# Side-chain changes in a minibinder against an ASCH domain-containing protein

The target was an ASCH domain-containing protein: MGEIDPEALLPNEHVRNAVREGEVTQLSRGATTRYAETGDTFELDGEAFEIVAVEERTLGELTDADARREGSADLEAYRERMVAVHPGDFEWDEESAIVSYRFERR

The starting minibinder was: SRFRFRNPRKGGEEVEVDADELKRELRERGLIEEEDYFSDAFWEKLIAALLEGDIERALRILSAALMDIKDEEKLRRAKEALEEFLRRQ

This is the structural model for those sequences.
């Protein structure tokens, strides 16, 4: 259990704002880098958050519920956002390995 | 970035549109930050919808990229930015 840099896990200011507001409670990242473990904490504007789950999955395992926890209305909107915010020719590959981080305000 | 689009009417005239102008309108209204990145595909889809007059589709495209705008004031500002951009074209 340790304290992590919130900007490493949550690199986008829009995401950080949504987490502060309680609208986002999950973020998925590519599996190449592990950003946190269960029990790690971070702070946003002096408010503490804790990583309550870390799940190794693939993009194809994400559901509408995952998308909503990550701030999108559904999986289709989530995929559109991924295309909009990633450089180059991003392709949605359902076999791509990801890690999903779920967190709660303390 | 500049993008080329065809007039949807028969015969289609090419127009060149500067996405940096749209980015400025969005930034001035607090919808995005200067350091925010959006792909060329995003700008092309957004501007194409605007030039076709489909403001609702343009708002949907923008909303998805910004994590689904639900705030009525934010939606109003987004629509204003899109309409101002069109007015200047």
């Amino acid at each position: 259990m340790g304290e992590i840099d919130p900007e490493a896990l949550l690199p986008n200011e829009h995401v950080r704002n949504a987490v502060r507001e309680g609208e986002v409670t999950q973020l998925s990242r590519g599996a190449t880098t592990r950003y946190a473990e269960t029990g790690d904490t971070f702070e946003l504007d002096g408010e503490a958050f804790e990583i309550v789950a870390v799940e190794e999955r693939t993009l194809g395992e994400l559901t509408d519920a995952d998308a909503r926890r990550e701030g999108s209305a559904d999986l289709e909107a989530y995929r559109e956002r991924m295309v909009a915010v990633h450089p180059g020719d991003f392709e949605w590959d359902e076999e791509s390995a990801i890690v999903s981080y779920r967190f709660e305000r303390r | 970035s500049r993008f080329r689009f065809r007039n949807p009417r028969k015969g289609g005239e090419e127009v060149e549109v500067d996405a940096d102008e749209l980015k400025r309108e969005l930034r001035e209204r607090g919808l995005i930050e200067e350091e925010d990145y959006f792909s060329d595909a995003f700008w092309e889809k957004l501007i194409a919808a605007l030039l076709e007059g489909d403001i609702e589709r343009a708002l949907r495209i923008l909303s998805a990229a910004l994590m689904d705008i639900k705030d009525e004031e934010k939606l109003r500002r987004a629509k204003e930015a899109l309409e101002e951009f069109l007015r200047r074209q």

All structures and binding effects described here were computed with a model, not measured.

## Binder helix 2 and the contact loops

When Phe42→Leu was introduced into the starting binder, predicted binding was weakened. Phe42, in helix 2, had rested against target Ala84, and the variant could not be placed reliably. Leucine is hydrophobic too, but may be too small to cover the same surface.

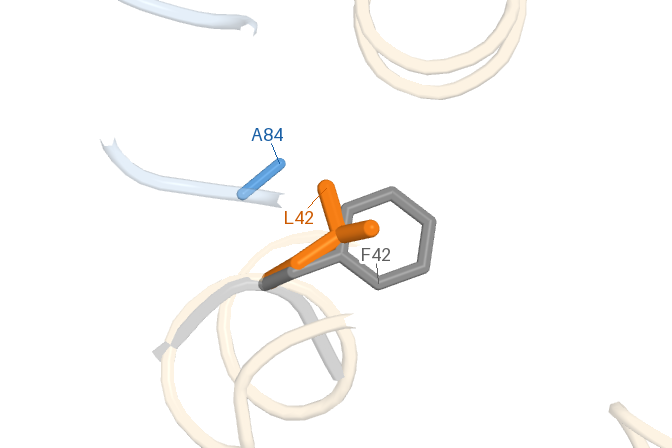
Phe42→Leu overlaid on the earlier pose beside target Ala84, with the old side chain gray, the new one orange and the target blue. Throughout, dashed lines are the polar contacts of just the one model drawn; a bond that most other predictions lack is treated as absent in the text.

The Ile69→Lys form was predicted to perform worse than the working design, still the starting sequence. This loop isoleucine had no lasting contact with the target and the variant had no dependable pose, so the contacts did not explain the loss.

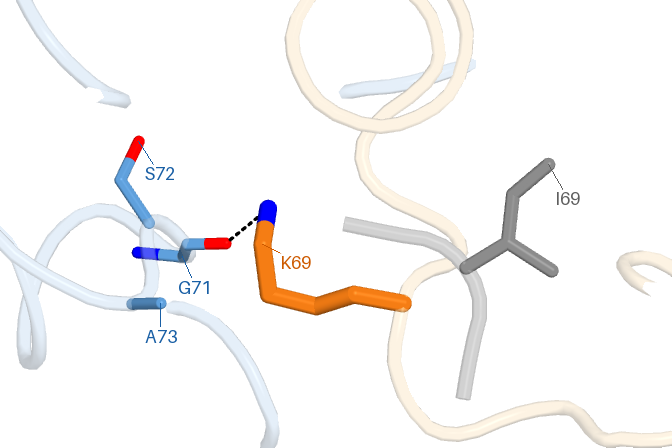
Ile69→Lys with target Gly71, Ser72 and Ala73.

The Phe42→Gln variant's predicted affinity decreased sharply. A polar amide replaced the ring against target Ala84, and no clear binding mode emerged. Since leucine had cost less, the position probably needed both bulk and hydrophobicity.

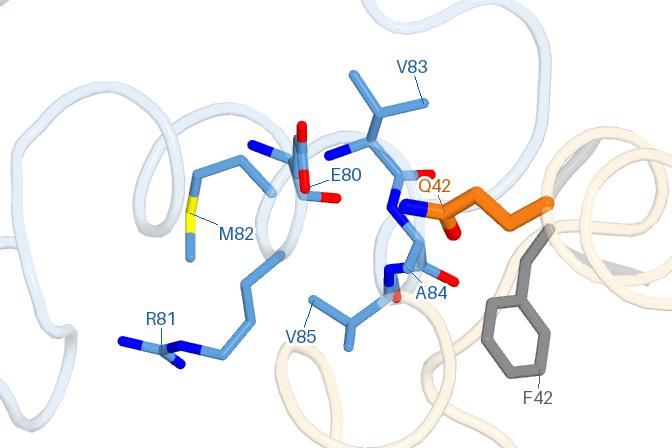
Phe42→Gln overlaid on the earlier pose, with target Glu80 through Val85.

Swapping in Ser39→Ala gave a weaker predicted binder, with an uncertain pose. The loop serine had hydrogen-bonded to the backbone of target Val83, while its own backbone paired with that of target Ala84. Alanine can still make backbone bonds, which pointed to the missing hydroxyl.

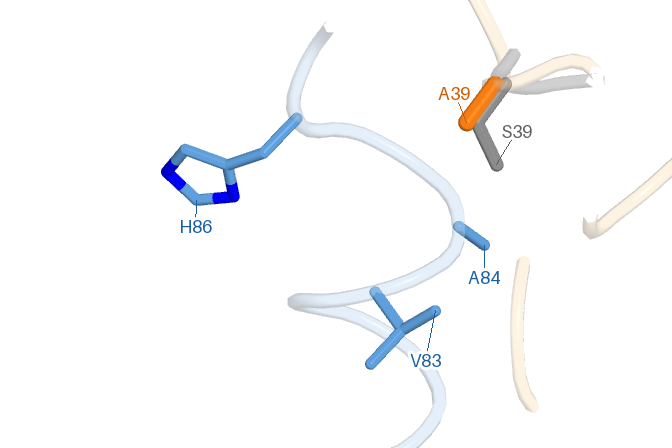
Ser39→Ala overlaid on the earlier pose, with target Val83, Ala84 and His86.

The binder was next modified through Asp68→Arg, and its computed affinity fell. This loop aspartate had lain against target Ser72 and Ala73, hydrogen-bonding to the Ala73 backbone. The variant found no settled position, perhaps because a long, positive side chain suited that spot poorly.

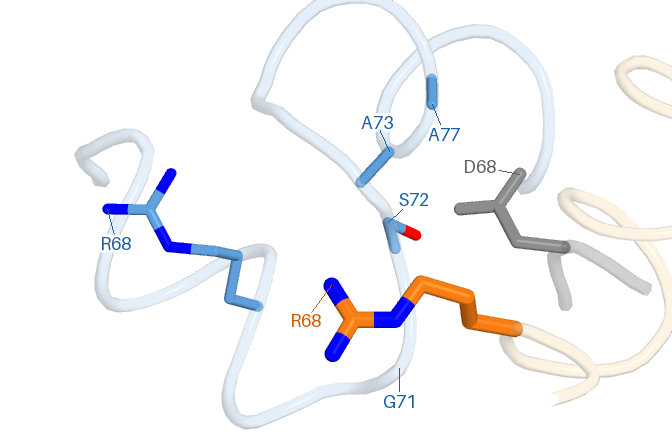
Binder Asp68→Arg with target Arg68, Gly71, Ser72, Ala73 and Ala77.

## The flank near target His14 and Val85

According to the model, combining Leu31→His, Asp36→Asn, Arg60→His and Leu66→Phe decreased binding. Binder Asp36 had hydrogen-bonded to target His14, which Leu31 and Leu66 only grazed, and Arg60 had just reached target Glu80. With no trustworthy complex to inspect, no single substitution could be blamed.

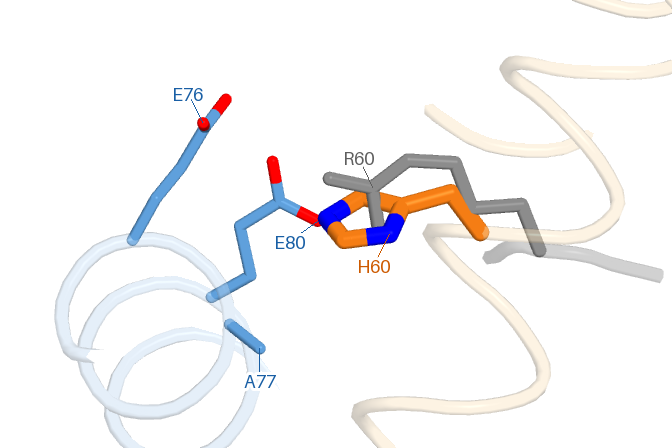
Arg60→His with target Glu76, Ala77 and Glu80.

When Leu31→Gly was introduced alone, predicted binding was greatly weakened and the pose became unreliable. The leucine's marginal contact with target His14 hardly accounted for that. Glycine removes packing and adds flexibility, so it may have loosened the binder's own loop.

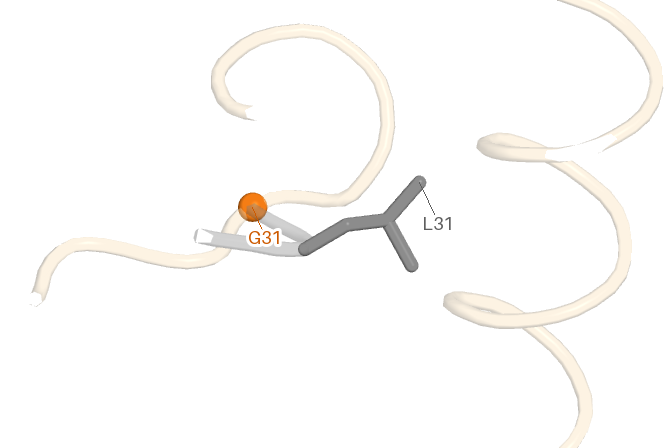
Leu31→Gly overlaid on the earlier pose, with no target residue close enough to draw.

The Tyr37→Glu form performed worse than the working design in the prediction. The loop tyrosine had covered target Val85, His86 and Pro87, a patch that probably suited an aromatic ring better than a carboxylate. The variant could not be positioned with confidence.

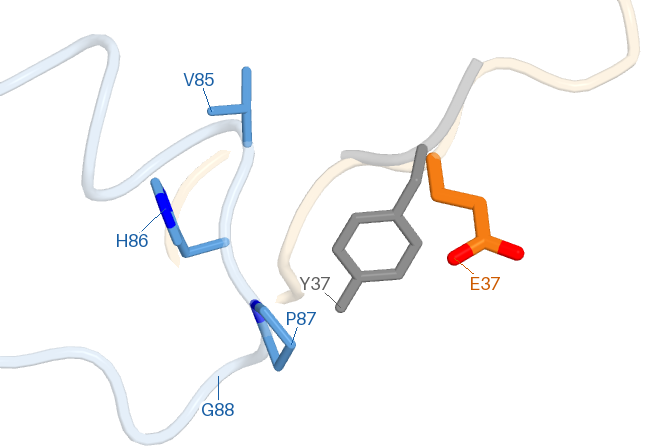
Tyr37→Glu with target Val85 through Gly88.

## The binder's helices and their surroundings

With Lys45→Arg, Ile61→Leu, Asp68→Leu and Ile69→Lys together, predicted affinity increased, and this became the working design. Arg45 in helix 2 now met target Val83, and Leu61 in helix 3 met target Glu80, where their predecessors had made no consistent contact. Leu68 gave up the aspartate's hold on target Ser72 and Ala73, but neighbouring Lys69 lay along target Gly71 and Ser72 and hydrogen-bonded to the backbone of target Arg68. Elsewhere, binder Phe38 gained contact with target Ala84, and binder Met67 lost touch with target His14.

Ile69→Lys had been harmful alone, so its effect apparently depended on its companions. The gain could only be credited to the whole set.

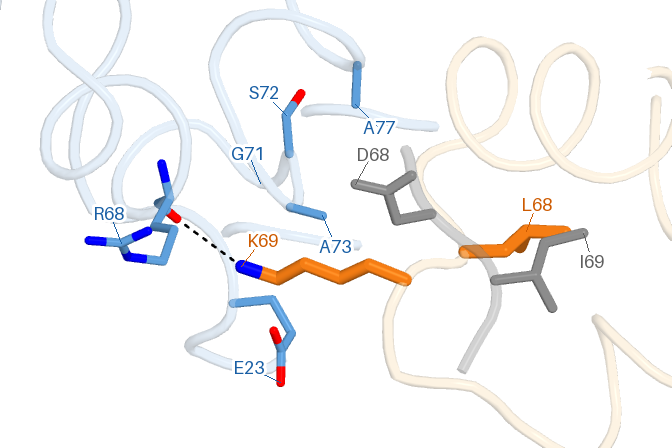
Ile69→Lys and Asp68→Leu with target Glu23, Arg68, Gly71, Ser72 and Ala73.

Swapping in Asp36→Gln, Ala41→Gly, Arg45→Glu and Leu61→Ala left a much weaker predicted binder with no reliable placement. The set changed the hydrogen-bond partner of target His14, reversed a charge beside target Val83 and shortened the side chain against target Glu80. Glycine may also have destabilized helix 2, but these effects could not be separated.

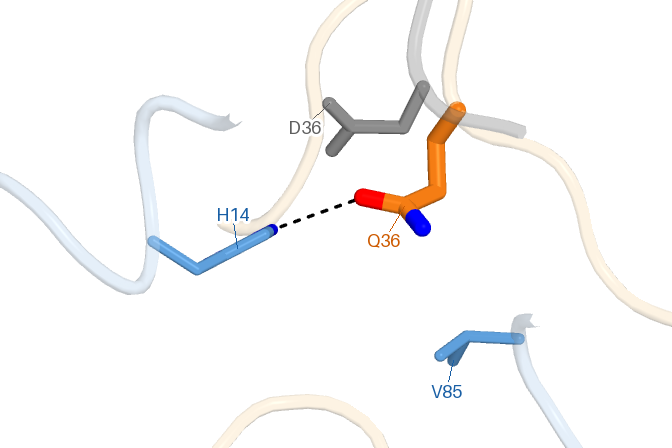
Asp36→Gln with target His14 and Val85.

The binder was then modified through Arg24→Glu, and its computed affinity held steady. Neither side chain engaged the target from this helix 1 position, which probably explained why charge reversal was tolerated. The substitution was not carried forward.

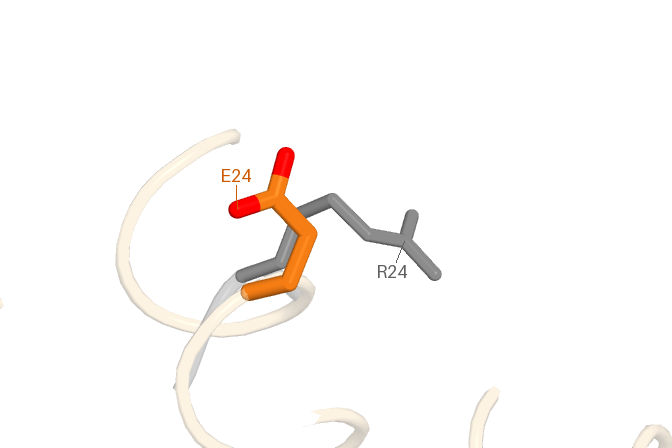
Arg24→Glu, with no target residue near enough to show.

According to the model, Ser39→Phe, Ala64→Arg, Ala65→Ile and Met67→His together decreased binding greatly. The serine hydroxyl that bonded to target Val83 was gone, as was the methionine against target Val15 and Arg81. Both helix 3 alanines had sat near the target, Ala64 against its Ala77, so crowding was also plausible, although no dependable structure confirmed it.

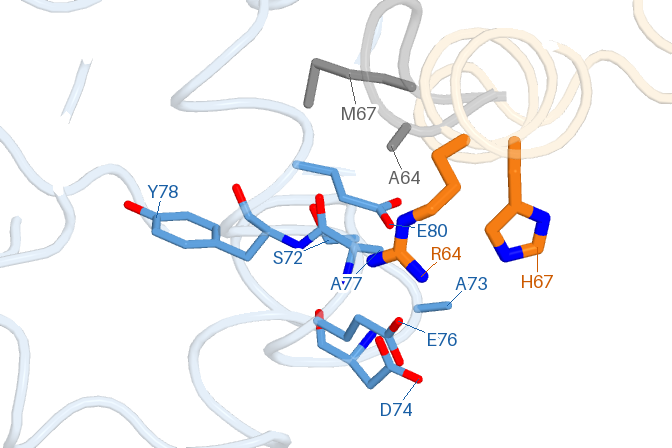
Met67→His and Ala64→Arg overlaid on the earlier pose, with target residues including Ser72, Ala73, Ala77 and Glu80.

When Tyr37→Asp, Arg45→Gly, Met67→Phe and Leu68→Arg were introduced, predicted binding was severely weakened and the complex was poorly defined. The set replaced the ring on target Val85 and Pro87, the arginine on Val83 and the methionine on Val15 and Arg81. An acid at binder position 37 and arginine at 68 echoed earlier losses, though neither was isolated here.

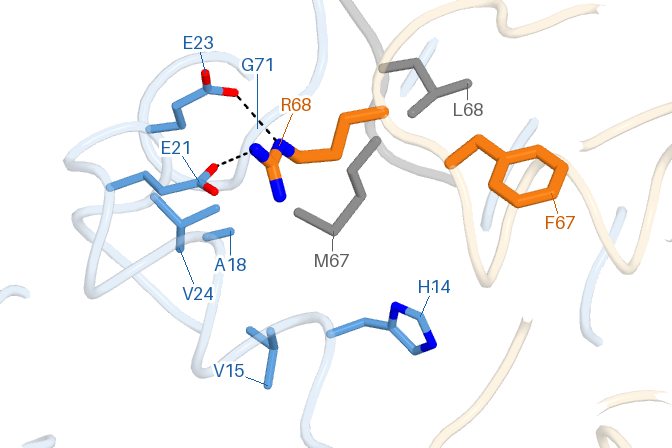
Leu68→Arg and Met67→Phe with target residues including His14, Val15, Glu23 and Gly71.

The Leu66→Tyr form was predicted to perform far worse than the working design and had no convincing pose. Leu66 had only brushed target His14, so the contacts explained little. A larger, more polar ring may have disturbed packing at the end of helix 3.

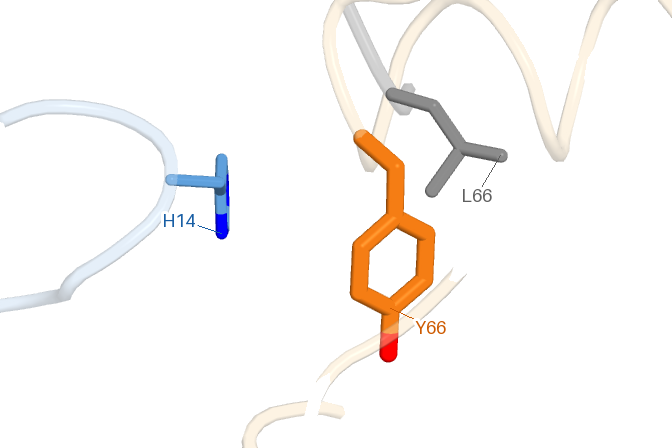
Leu66→Tyr with target His14.

## Helix 3 and the loops on either side of the interface

The Ala64→Tyr variant's modelled affinity decreased. Tyrosine kept the contact with target Ala77 and added Glu80, while binder Lys70 gained a salt bridge to target Glu23. However, binder Phe38 lost target Ala84, and Lys69 lost both target Gly71 and its bond to the backbone of target Arg68. Fitting the ring seemingly shifted the binder at the expense of contacts elsewhere.

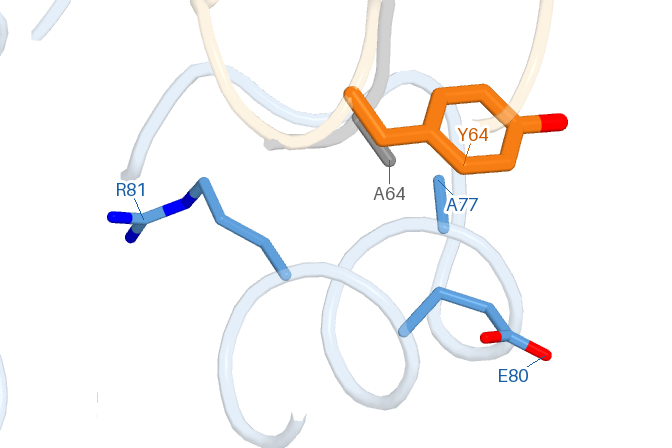
Ala64→Tyr with target Ala77, Glu80 and Arg81.

Swapping in Ser39→Val, Phe42→Tyr, Glu44→Asp and Lys70→Ile produced a far weaker predicted binder whose position was uncertain. Valine could not make the serine's side-chain bond to target Val83, and tyrosine added a hydroxyl to the ring facing target Ala84. Binder Lys70 had touched target Glu23, whereas Glu44 had no regular partner. Earlier single substitutions made positions 39 and 42 plausible suspects.

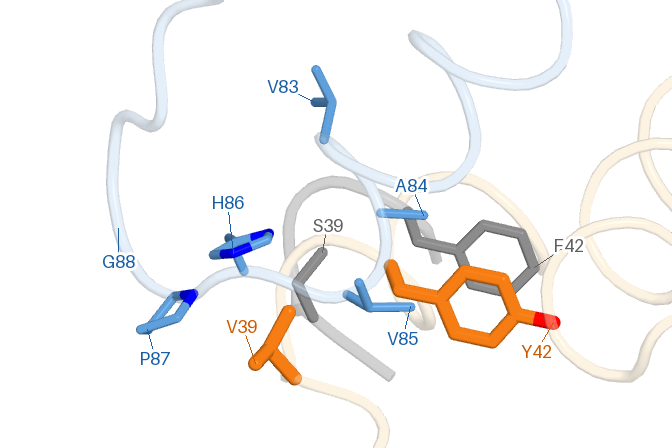
Ser39→Val and Phe42→Tyr with target Val83 through Gly88.

The binder was modified through Arg60→Phe, and its predicted affinity rose substantially, making this the working design. The arginine had made no sustained contact, whereas phenylalanine reached from helix 3 across target Glu76, Ala77 and Glu80. Although that patch is acidic, the alanine and the glutamates' methylene groups probably offered the ring a nonpolar shelf.

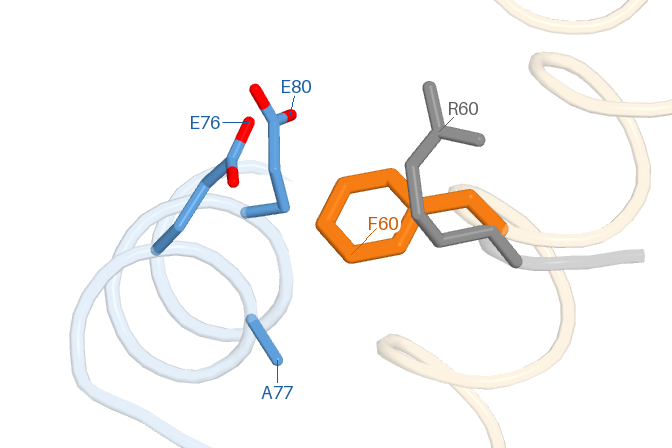
Arg60→Phe with target Glu76, Ala77 and Glu80.

According to the model, Ala64→Tyr, now made alongside Phe60, decreased binding greatly. This time no reliable complex emerged. Binder Ala64 and Phe60 sat one helical turn apart and both touched target Ala77, so a second ring may have competed for the same space.

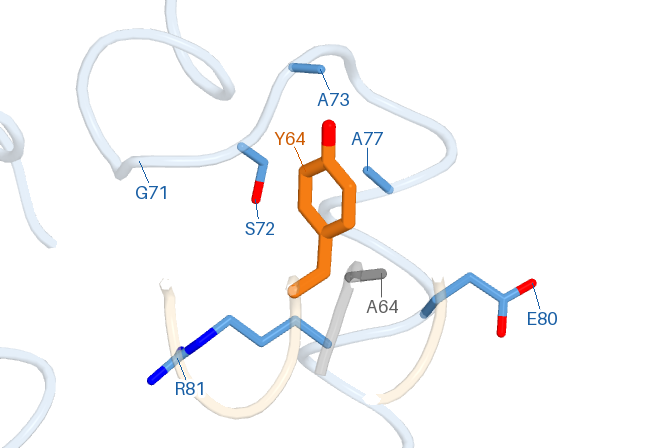
Ala64→Tyr with target Gly71, Ser72, Ala73, Ala77, Glu80 and Arg81.

## The interface as a whole

The best design carried Lys45→Arg, Arg60→Phe, Ile61→Leu, Asp68→Leu and Ile69→Lys. It had a confidently modelled interface and was predicted to bind far better than the starting binder.

Its sequence was: SRFRFRNPRKGGEEVEVDADELKRELRERGLIEEEDYFSDAFWERLIAALLEGDIERALFLLSAALMLKKDEEKLRRAKEALEEFLRRQ

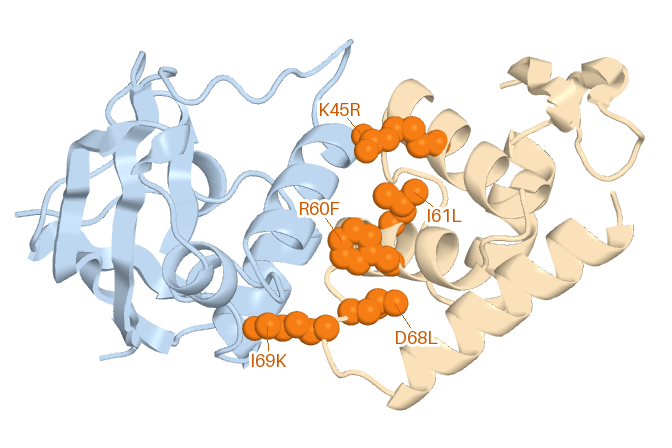
The final complex, with the target pale blue, the binder pale orange and side chains that differ from the start as orange spheres.

The predictions favored a binder that held the target helix from Glu76 to Val85 and the loops on either side. At one end, binder Ser39 supplied a small hydroxyl side chain and a backbone bond for target Val83 and Ala84. Aromatic rings surrounded it, with Phe38 and Phe42 on target Ala84 and Tyr37 on target Val85 and Pro87, while Asp36 hydrogen-bonded to target His14.

Along that helix, the clearest preference was for phenylalanine at binder position 60, with a small alanine at 64. Binder Leu61 lay against target Glu80, which formed salt bridges with Arg45 and Arg57 in the final model. At the other end, binder Met67 touched target Gly71 and Arg81, and Lys69 followed target Gly71 to Ala73 and paired with Glu23. Arg45, Leu61, Leu68 and Lys69 were supported only as a group.

The predictions argued against leucine or glutamine at binder position 42, losing the hydroxyl at 39, an acid at 37, arginine at 68 and tyrosine at 64. They also favored keeping Leu31 and Leu66, where glycine and tyrosine respectively were very costly even though both leucines scarcely reached the target.